The binder covered a surface of an AraC family transcriptional regulator from Methanobrevibacter formed by several strands, their neighbouring loops and part of a helix. Aromatic, aliphatic and charged side chains lay close together there.

Target sequence: MVEEKTIKEENIAVISNKGSLETAKILFARLSGWIESNELETTGDPFMIFYKLPENVGPEEVVYDVGYPVSDKIKGSDLVNTATMIEHTVLSETHEGNRDTIQDTYKKLAQYSIDNHYDIIGSPKEIYHKGFLENTDDKIIEVQFPVIKMD

Starting minibinder, 89 residues: MIKFPNVKRLGVYDSDGNELDASEAPDMDEVNLRILFVDGGTVTAKFDLNAPEDEAVKIVSDEPNPDLSEEKIRRIFEAAAKAVRKAIR

In silico complex, binder last:
């Protein structure tokens, strides 16, 4: 069931990429190594932000961030960018199962935004609560659309 | 196909371009709110923390972005300003 959430301010660390999602595993590993080397802790589950979705473009044309929320605000590196995400509103829907059907969840969120008079104001975020990077059918993926309510 | 605006990030910055968090903003009279686009462009608004809510946000750079109308940009900045005020309350 689609839920409106207020996401409180959080620090994030991300690596940006254009290319295949096969690279995402390596990038998450590099990001985790960077976080550990800087004595940071992750404060939530791994996520991706899609600027060009794999469902909308060719497999080598995906544009995305891989990321973790982190315990503190520190400077990044040439590879790792850090930011403070200010408090904001999202529409959220949890996808259970293989990612192959994730577009059903995207459609629910999009339809809900139309029906309830939200504008989508940014890129979708996928938070991987279960089955992260595994080849499995029992994944739990939270999809979030950043929104503002229209009057 | 669901289309998303090409917004990468919305952030709060000081006049020197350093990103701020909520603990840093309360010590300032004015901050910059900035939308960073995926293609590298930006739009900036000044947020006067001492002004009435309806006069506090003034858009100060107008870089073209085909994915967002001027009205939507203003609404995004007004929502960000509310978030900043809430954080310093």
């Amino acid at each position: 069931m689609v839920e409106e959430k207020t996401i409180k301010e959080e620090n994030i660390a991300v690596i940006s990429n254009k290319g295949s999602l096969e690279t995402a595993k390596i990038l998450f590993a590099r990001l985790s190594g960077w976080i550990e080397s800087n004595e940071l802790e992750t404060t939530g589950d791994p996520f991706m932000i899609f600027y060009k979705l794999p469902e909308n473009v060719g497999p080598e044309e995906v544009v995305y961030d891989v990321g973790y929320p982190v315990s503190d605000k520190i400077k990044g590196s040439d590879l790792v960018n850090t930011a403070t995400m200010i408090e904001h509103t999202v529409l959220s829907e949890t996808h259970e199962g293989n990612r192959d059907t994730i577009q059903d969840t995207y459609k629910k969120l999009a339809q809900y935004s139309i029906d309830n008079h939200y504008d989508i104001i940014g890129s979708p975020k996928e938070i991987y609560h279960k089955g992260f990077l595994e080849n499995t059918d029992d994944k739990i993926i939270e999809v979030q659309f950043p929104v503002i309510k229209m009057d | 196909m669901i289309k998303f605006p090409n917004v990468k990030r919305l952030g709060v910055y000081d006049s020197d371009g350093n990103e701020l968090d909520a603990s840093e903003a309360p010590d300032m009279d004015e901050v910059n709110l900035r939308i960073l686009f995926v293609d590298g462009g930006t739009v900036t608004a000044k947020f006067d923390l001492n002004a009435p809510e309806d006069e506090a946000v003034k858009i100060v750079s107008d870089e073209p972005n085909p994915d967002l109308s001027e009205e939507k940009i203003r609404r995004i900045f007004e929502a960000a300003a509310k978030a900043v005020r809430k954080a310093i309350r």

Every structure and binding outcome below was predicted by computation, and none was measured.

## Step 1: M1L, E19K, D21N, K86L

Predicted affinity following M1L, E19K, D21N and K86L decreased relative to the starting design, which remained the current lead. Binder Glu19 had rested against target Ala83 and Thr84, hydrogen bonding to the latter's backbone; lysine gave these up and bonded to the backbone of target Thr82. Binder Leu86 lost the salt bridge to target Glu87, and Leu1 only grazed target Asn56. Together these losses probably outweighed a new hydrogen bond from binder Asn21 to target Thr84.

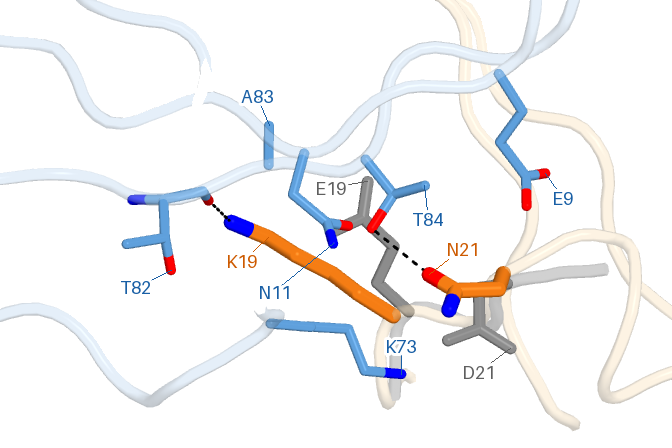
E19K and D21N near target Glu9, Lys73 and Thr84, with old side chains gray, new ones orange and target residues blue. Dashes in these pictures mark polar contacts in a single prediction; a bond that most other predictions lack is treated as absent in the text.

## Step 2: L20E, V38A

With L20E and V38A, the modelled interaction was essentially undisturbed, and neither was kept. Binder Ala38 still met target Tyr51 despite its smaller size, while position 20 only brushed the target as either leucine or glutamate.

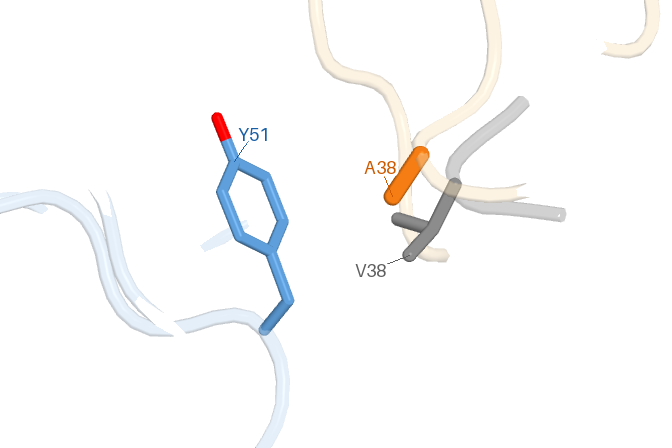
V38A beside target Tyr51.

## Step 3: I2D, A22G, I76T, A83I

When it came to I2D, A22G, I76T and A83I, predicted binding got far worse, and the binder could not be placed reliably. Binder Ile2 had lain against target Tyr106 and Ala110, and Ile76 against target Ile121. Putting polar groups into these hydrophobic contacts was a plausible cause, though no substitution was isolated.

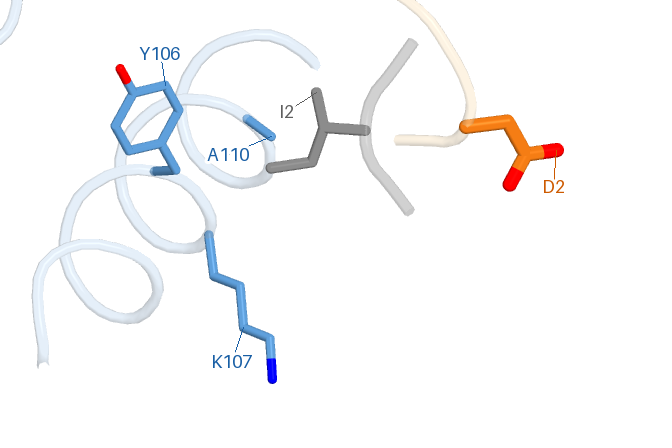
I2D with target Tyr106, Lys107 and Ala110.

## Step 4: R9V, L10M, D21S, R75M

Our model estimated that R9V, L10M, D21S and R75M diminished binding. Binder strand positions 9 and 10 lost most of their packing against target Ala83, Met85 and Ile86. Binder Met75 still lay against target Ile148 and Met150 but could not donate arginine's hydrogen bond to the backbone of target Lys149.

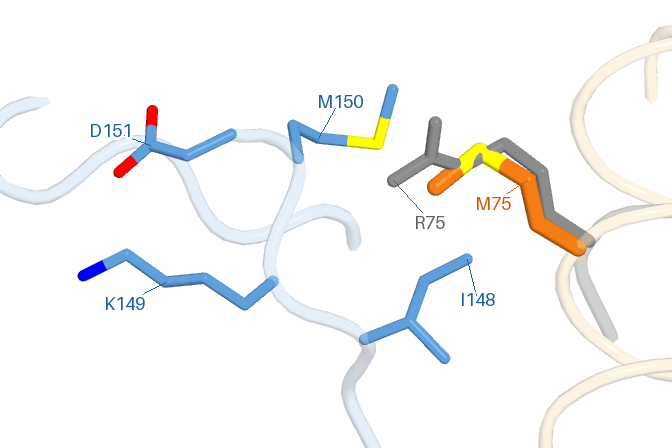
R75M near target Ile148, Lys149 and Met150.

## Step 5: F4Q, R75L

Against the current lead, computed affinity fell after F4Q and R75L. Binder Phe4, on the N-terminal loop, had nestled among target Leu53, Tyr106, Ile120, Pro124 and Phe145. Glutamine left most of that cluster and hydrogen bonded to target Asn56 and nearby backbone, apparently a poor exchange for burying an aromatic ring. Binder Leu75 also dropped the bond to target Lys149, so the cost may have been shared.

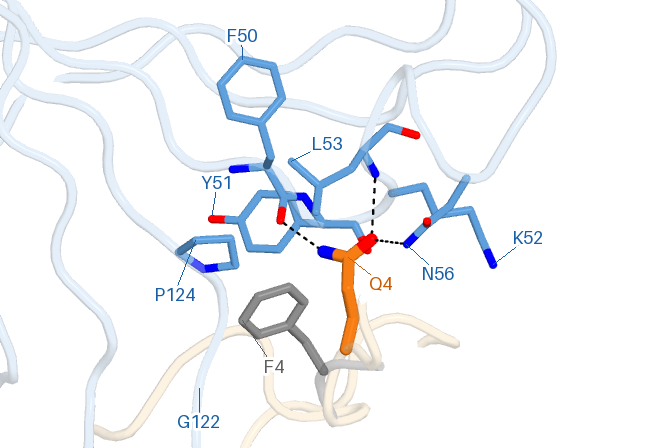
F4Q among target Tyr51, Lys52, Leu53 and Asn56.

## Step 6: V12A, E19W, L20G, V38I

Due to V12A, E19W, L20G and V38I, the predicted interaction was undermined. Binder Trp19 kept its backbone hydrogen bond to target Lys73 but, for all its bulk, lost glutamate's contacts with target Ala83 and Thr84. The backbone bond from binder Ala22 to target Glu9 also vanished, suggesting a loosened loop. Binder Ile38 met target Tyr51 as valine had.

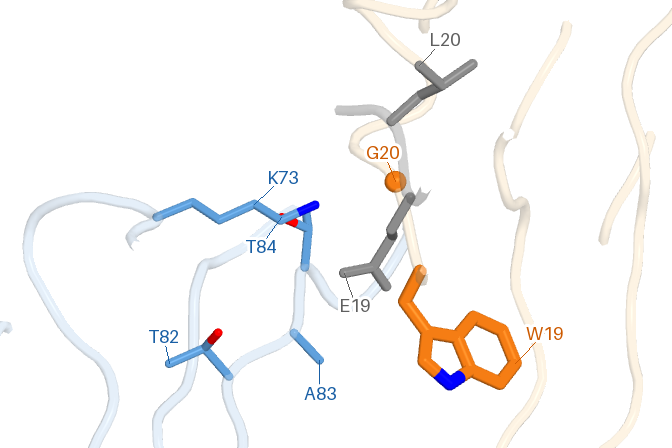
E19W and L20G near target Lys73, Ala83 and Thr84.

## Step 7: V12I, E70P

As for V12I and E70P, predicted binding got better, and this design became the current lead. Neither binder Ile12, in the first strand, nor Pro70, in the second helix, touched the target steadily. The contacts did not explain the gain.

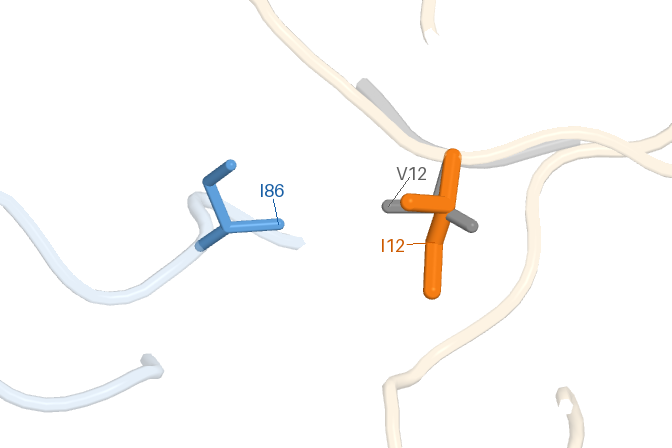
V12I near target Ile86.

## Step 8: K8R, D27K, E63N, A79V

By our model's estimate, K8R, D27K, E63N and A79V boosted binding, and all four were carried forward. Binder Arg8 retained lysine's packing against target Tyr51 and added a salt bridge to target Asp65; its flat, charged guanidinium group suits a site with both a ring and an acid. In the second helix, binder Val79 engaged target His88 and Ile148, where alanine had hardly reached. Binder positions 27 and 63 made no lasting contact.

Elsewhere, binder Ile12 settled against target Ile86, and Lys72 bonded to target Asp119 and the Ile120 backbone. K8R and A79V seemed the likeliest contributors, although neither was tested alone.

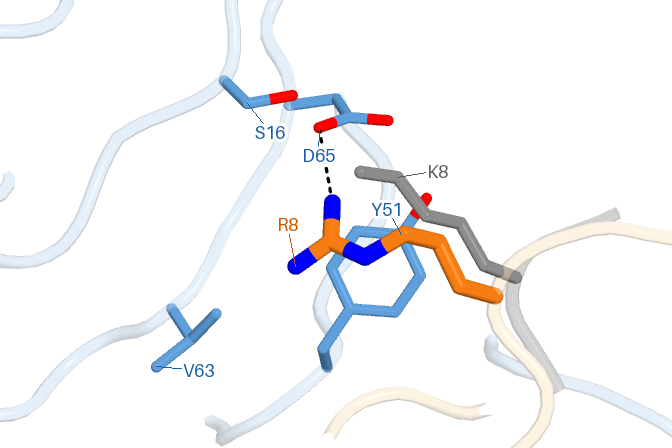
K8R with target Ser16, Tyr51, Val63 and Asp65.

## Step 9: E24L, R75V

Expected affinity following E24L and R75V dropped far below that of the current lead. Binder Arg75 had by now formed a salt bridge with target Asp119, which valine lost while still touching target Ile148 and Met150. Along the same helix, binder Lys72 and Val79 lost contacts with target Ile120 and His88, respectively. Since binder Glu24 had only skimmed target Lys73, R75V was the stronger suspect.

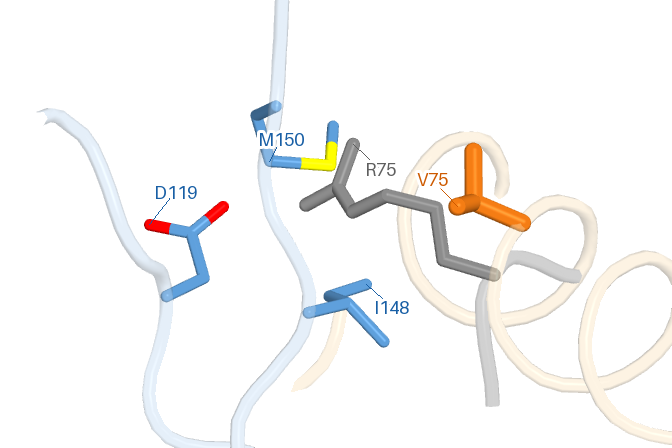
R75V with target Asp119, Ile148 and Met150.

## Step 10: N6D, P26A

Owing to N6D and P26A, the computed interaction was reinforced, and both entered the current lead. Binder positions 6, in a loop, and 26, in the first helix, had no persistent target contact before or after, leaving the improvement unexplained.

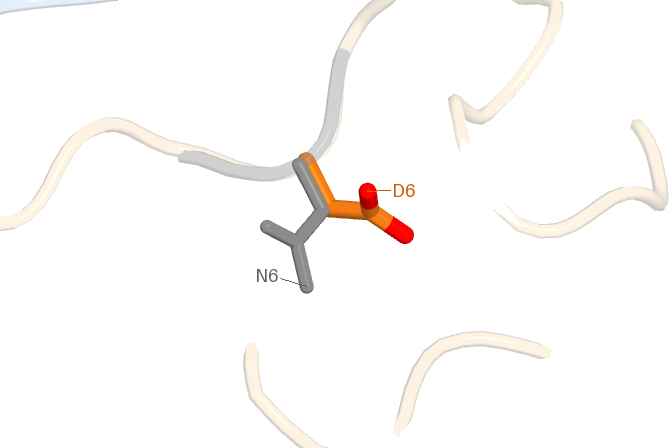
N6D, with no target residue close enough to draw.

## Step 11: I2P, F4S

With I2P and F4S, modelled binding got worse. Binder Ser4 made only glancing contact with the cluster that phenylalanine had filled, and Pro2 exchanged target Tyr106 for Phe145. The backbone hydrogen bond from binder Val7 to target Ser123 disappeared too. As in step 5, a polar side chain appeared unable to replace the ring.

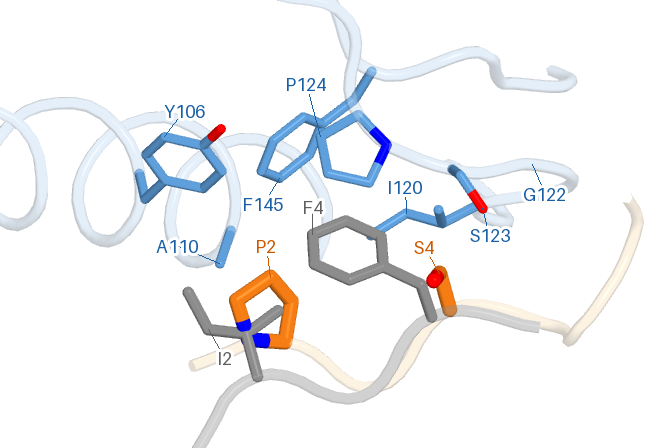
F4S and I2P with target Tyr106, Ala110, Ile120, Pro124 and Phe145.

## Step 12: R8E, A22E

Our model estimated that R8E and A22E greatly diminished binding, and no dependable bound arrangement emerged. Binder Arg8 had contacted target Ser16, Tyr51 and Asp65, while the Ala22 backbone had bonded to target Glu9. Each substitution would put an acid near a target acid, so repulsion at either site was a reasonable explanation.

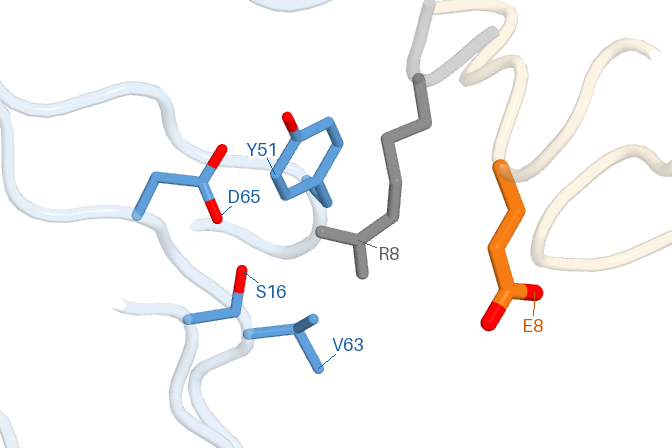
R8E with target Ser16, Tyr51 and Asp65.

## Step 13: E19A, A83I

Relative to the current lead, predicted affinity decreased after E19A and A83I. Binder Glu19 had combined a salt bridge to target Lys73 with its hold on target Ala83 and Thr84; alanine retained only a faint touch on Lys73. Binder Ile83 gained packing against target Glu87 as binder Lys86 lost it, which probably offered little compensation.

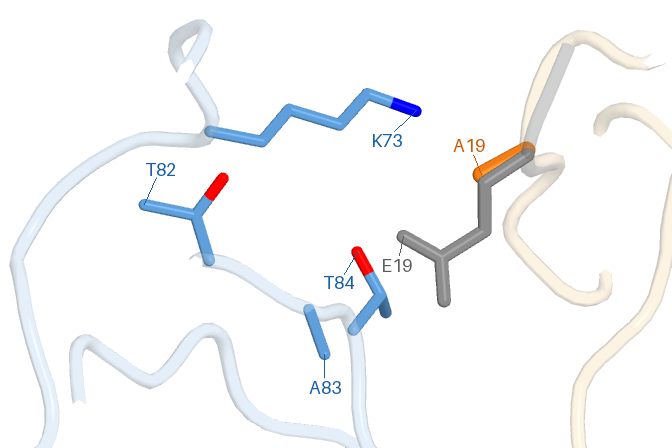
E19A near target Lys73, Ala83 and Thr84.

## Step 14: E19D, A22L

E19D and A22L undermined the modelled interaction. Binder Asp19 preserved the salt bridge to target Lys73 but, one methylene shorter, no longer reached target Ala83 or Thr84. Binder Leu22 leaned on target Glu9 without the former backbone hydrogen bond. Charge alone seemed insufficient at position 19, though A22L may have contributed.

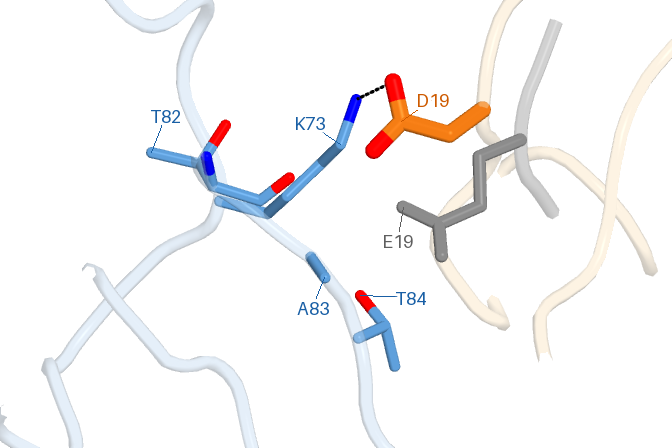
E19D near target Lys73, Ala83 and Thr84.

## Step 15: M1Q, R9M, R75L, A83L

When it came to M1Q, R9M, R75L and A83L, computed binding got far worse. Replacing binder Arg9 and Arg75 removed salt bridges to target Asp65 and Asp119, respectively. Binder Gln1 gained a hydrogen bond to target Asn56, Met9 met target Ala83, and Leu83 met target Ile86 and Glu87, but these apparently could not make up for the lost charge pairs.

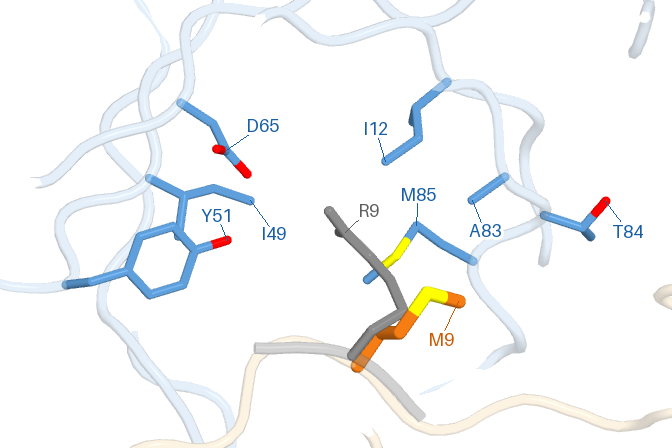
R9M with target Tyr51, Asp65, Ala83 and Met85.

## Step 16: D21N, K86Q

Our model estimated that D21N and K86Q left binding about the same, and neither was kept. Binder Asn21 removed a negative charge near target Glu9, while Gln86 gave up the salt bridge to target Glu87. The two effects may have cancelled, or both may have been small.

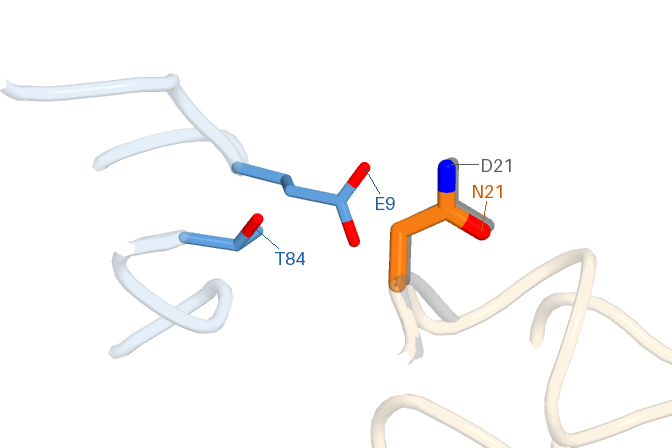
D21N near target Glu9 and Thr84.

## The final lead

The design from step 10 was the best overall, with far better predicted binding than the start. It carried N6D, K8R, V12I, P26A, D27K, E63N, E70P and A79V.

Final sequence: MIKFPDVRRLGIYDSDGNELDASEAAKMDEVNLRILFVDGGTVTAKFDLNAPEDEAVKIVSDNPNPDLSPEKIRRIFEVAAKAVRKAIR

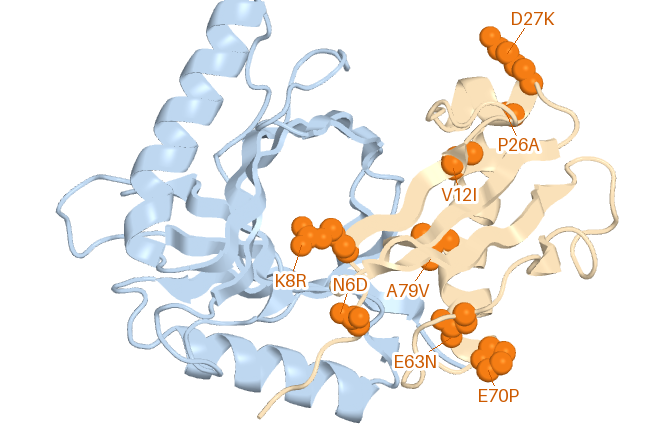
The final complex, with the target pale blue, the binder pale orange and side chains that differ from the start as orange spheres.

Because substitutions always came in groups, preferences at single positions remained inferences. The predictions favored a hydrophobic N-terminal loop, with binder Ile2 against target Tyr106 and Ala110, and aromatic Phe4 in the cluster around target Ile120 and Phe145. Aliphatic side chains extended the packing: binder Leu10 and Ile12 at target Ile86, Ile76 at target Ile121, and Val79 at target His88 and Ile148.

Around these, the predictions favored long side chains of complementary charge: binder Arg8 and Arg9 at target Asp65, Lys72 and Arg75 at target Asp119, and Glu19 spanning target Lys73 and Thr84. Binder positions 20, 21, 38 and 86 tolerated some change. The predictions argued against polar replacements for Phe4, acids facing target acids, nonpolar replacements for the interface arginines, and every alternative tried for Glu19.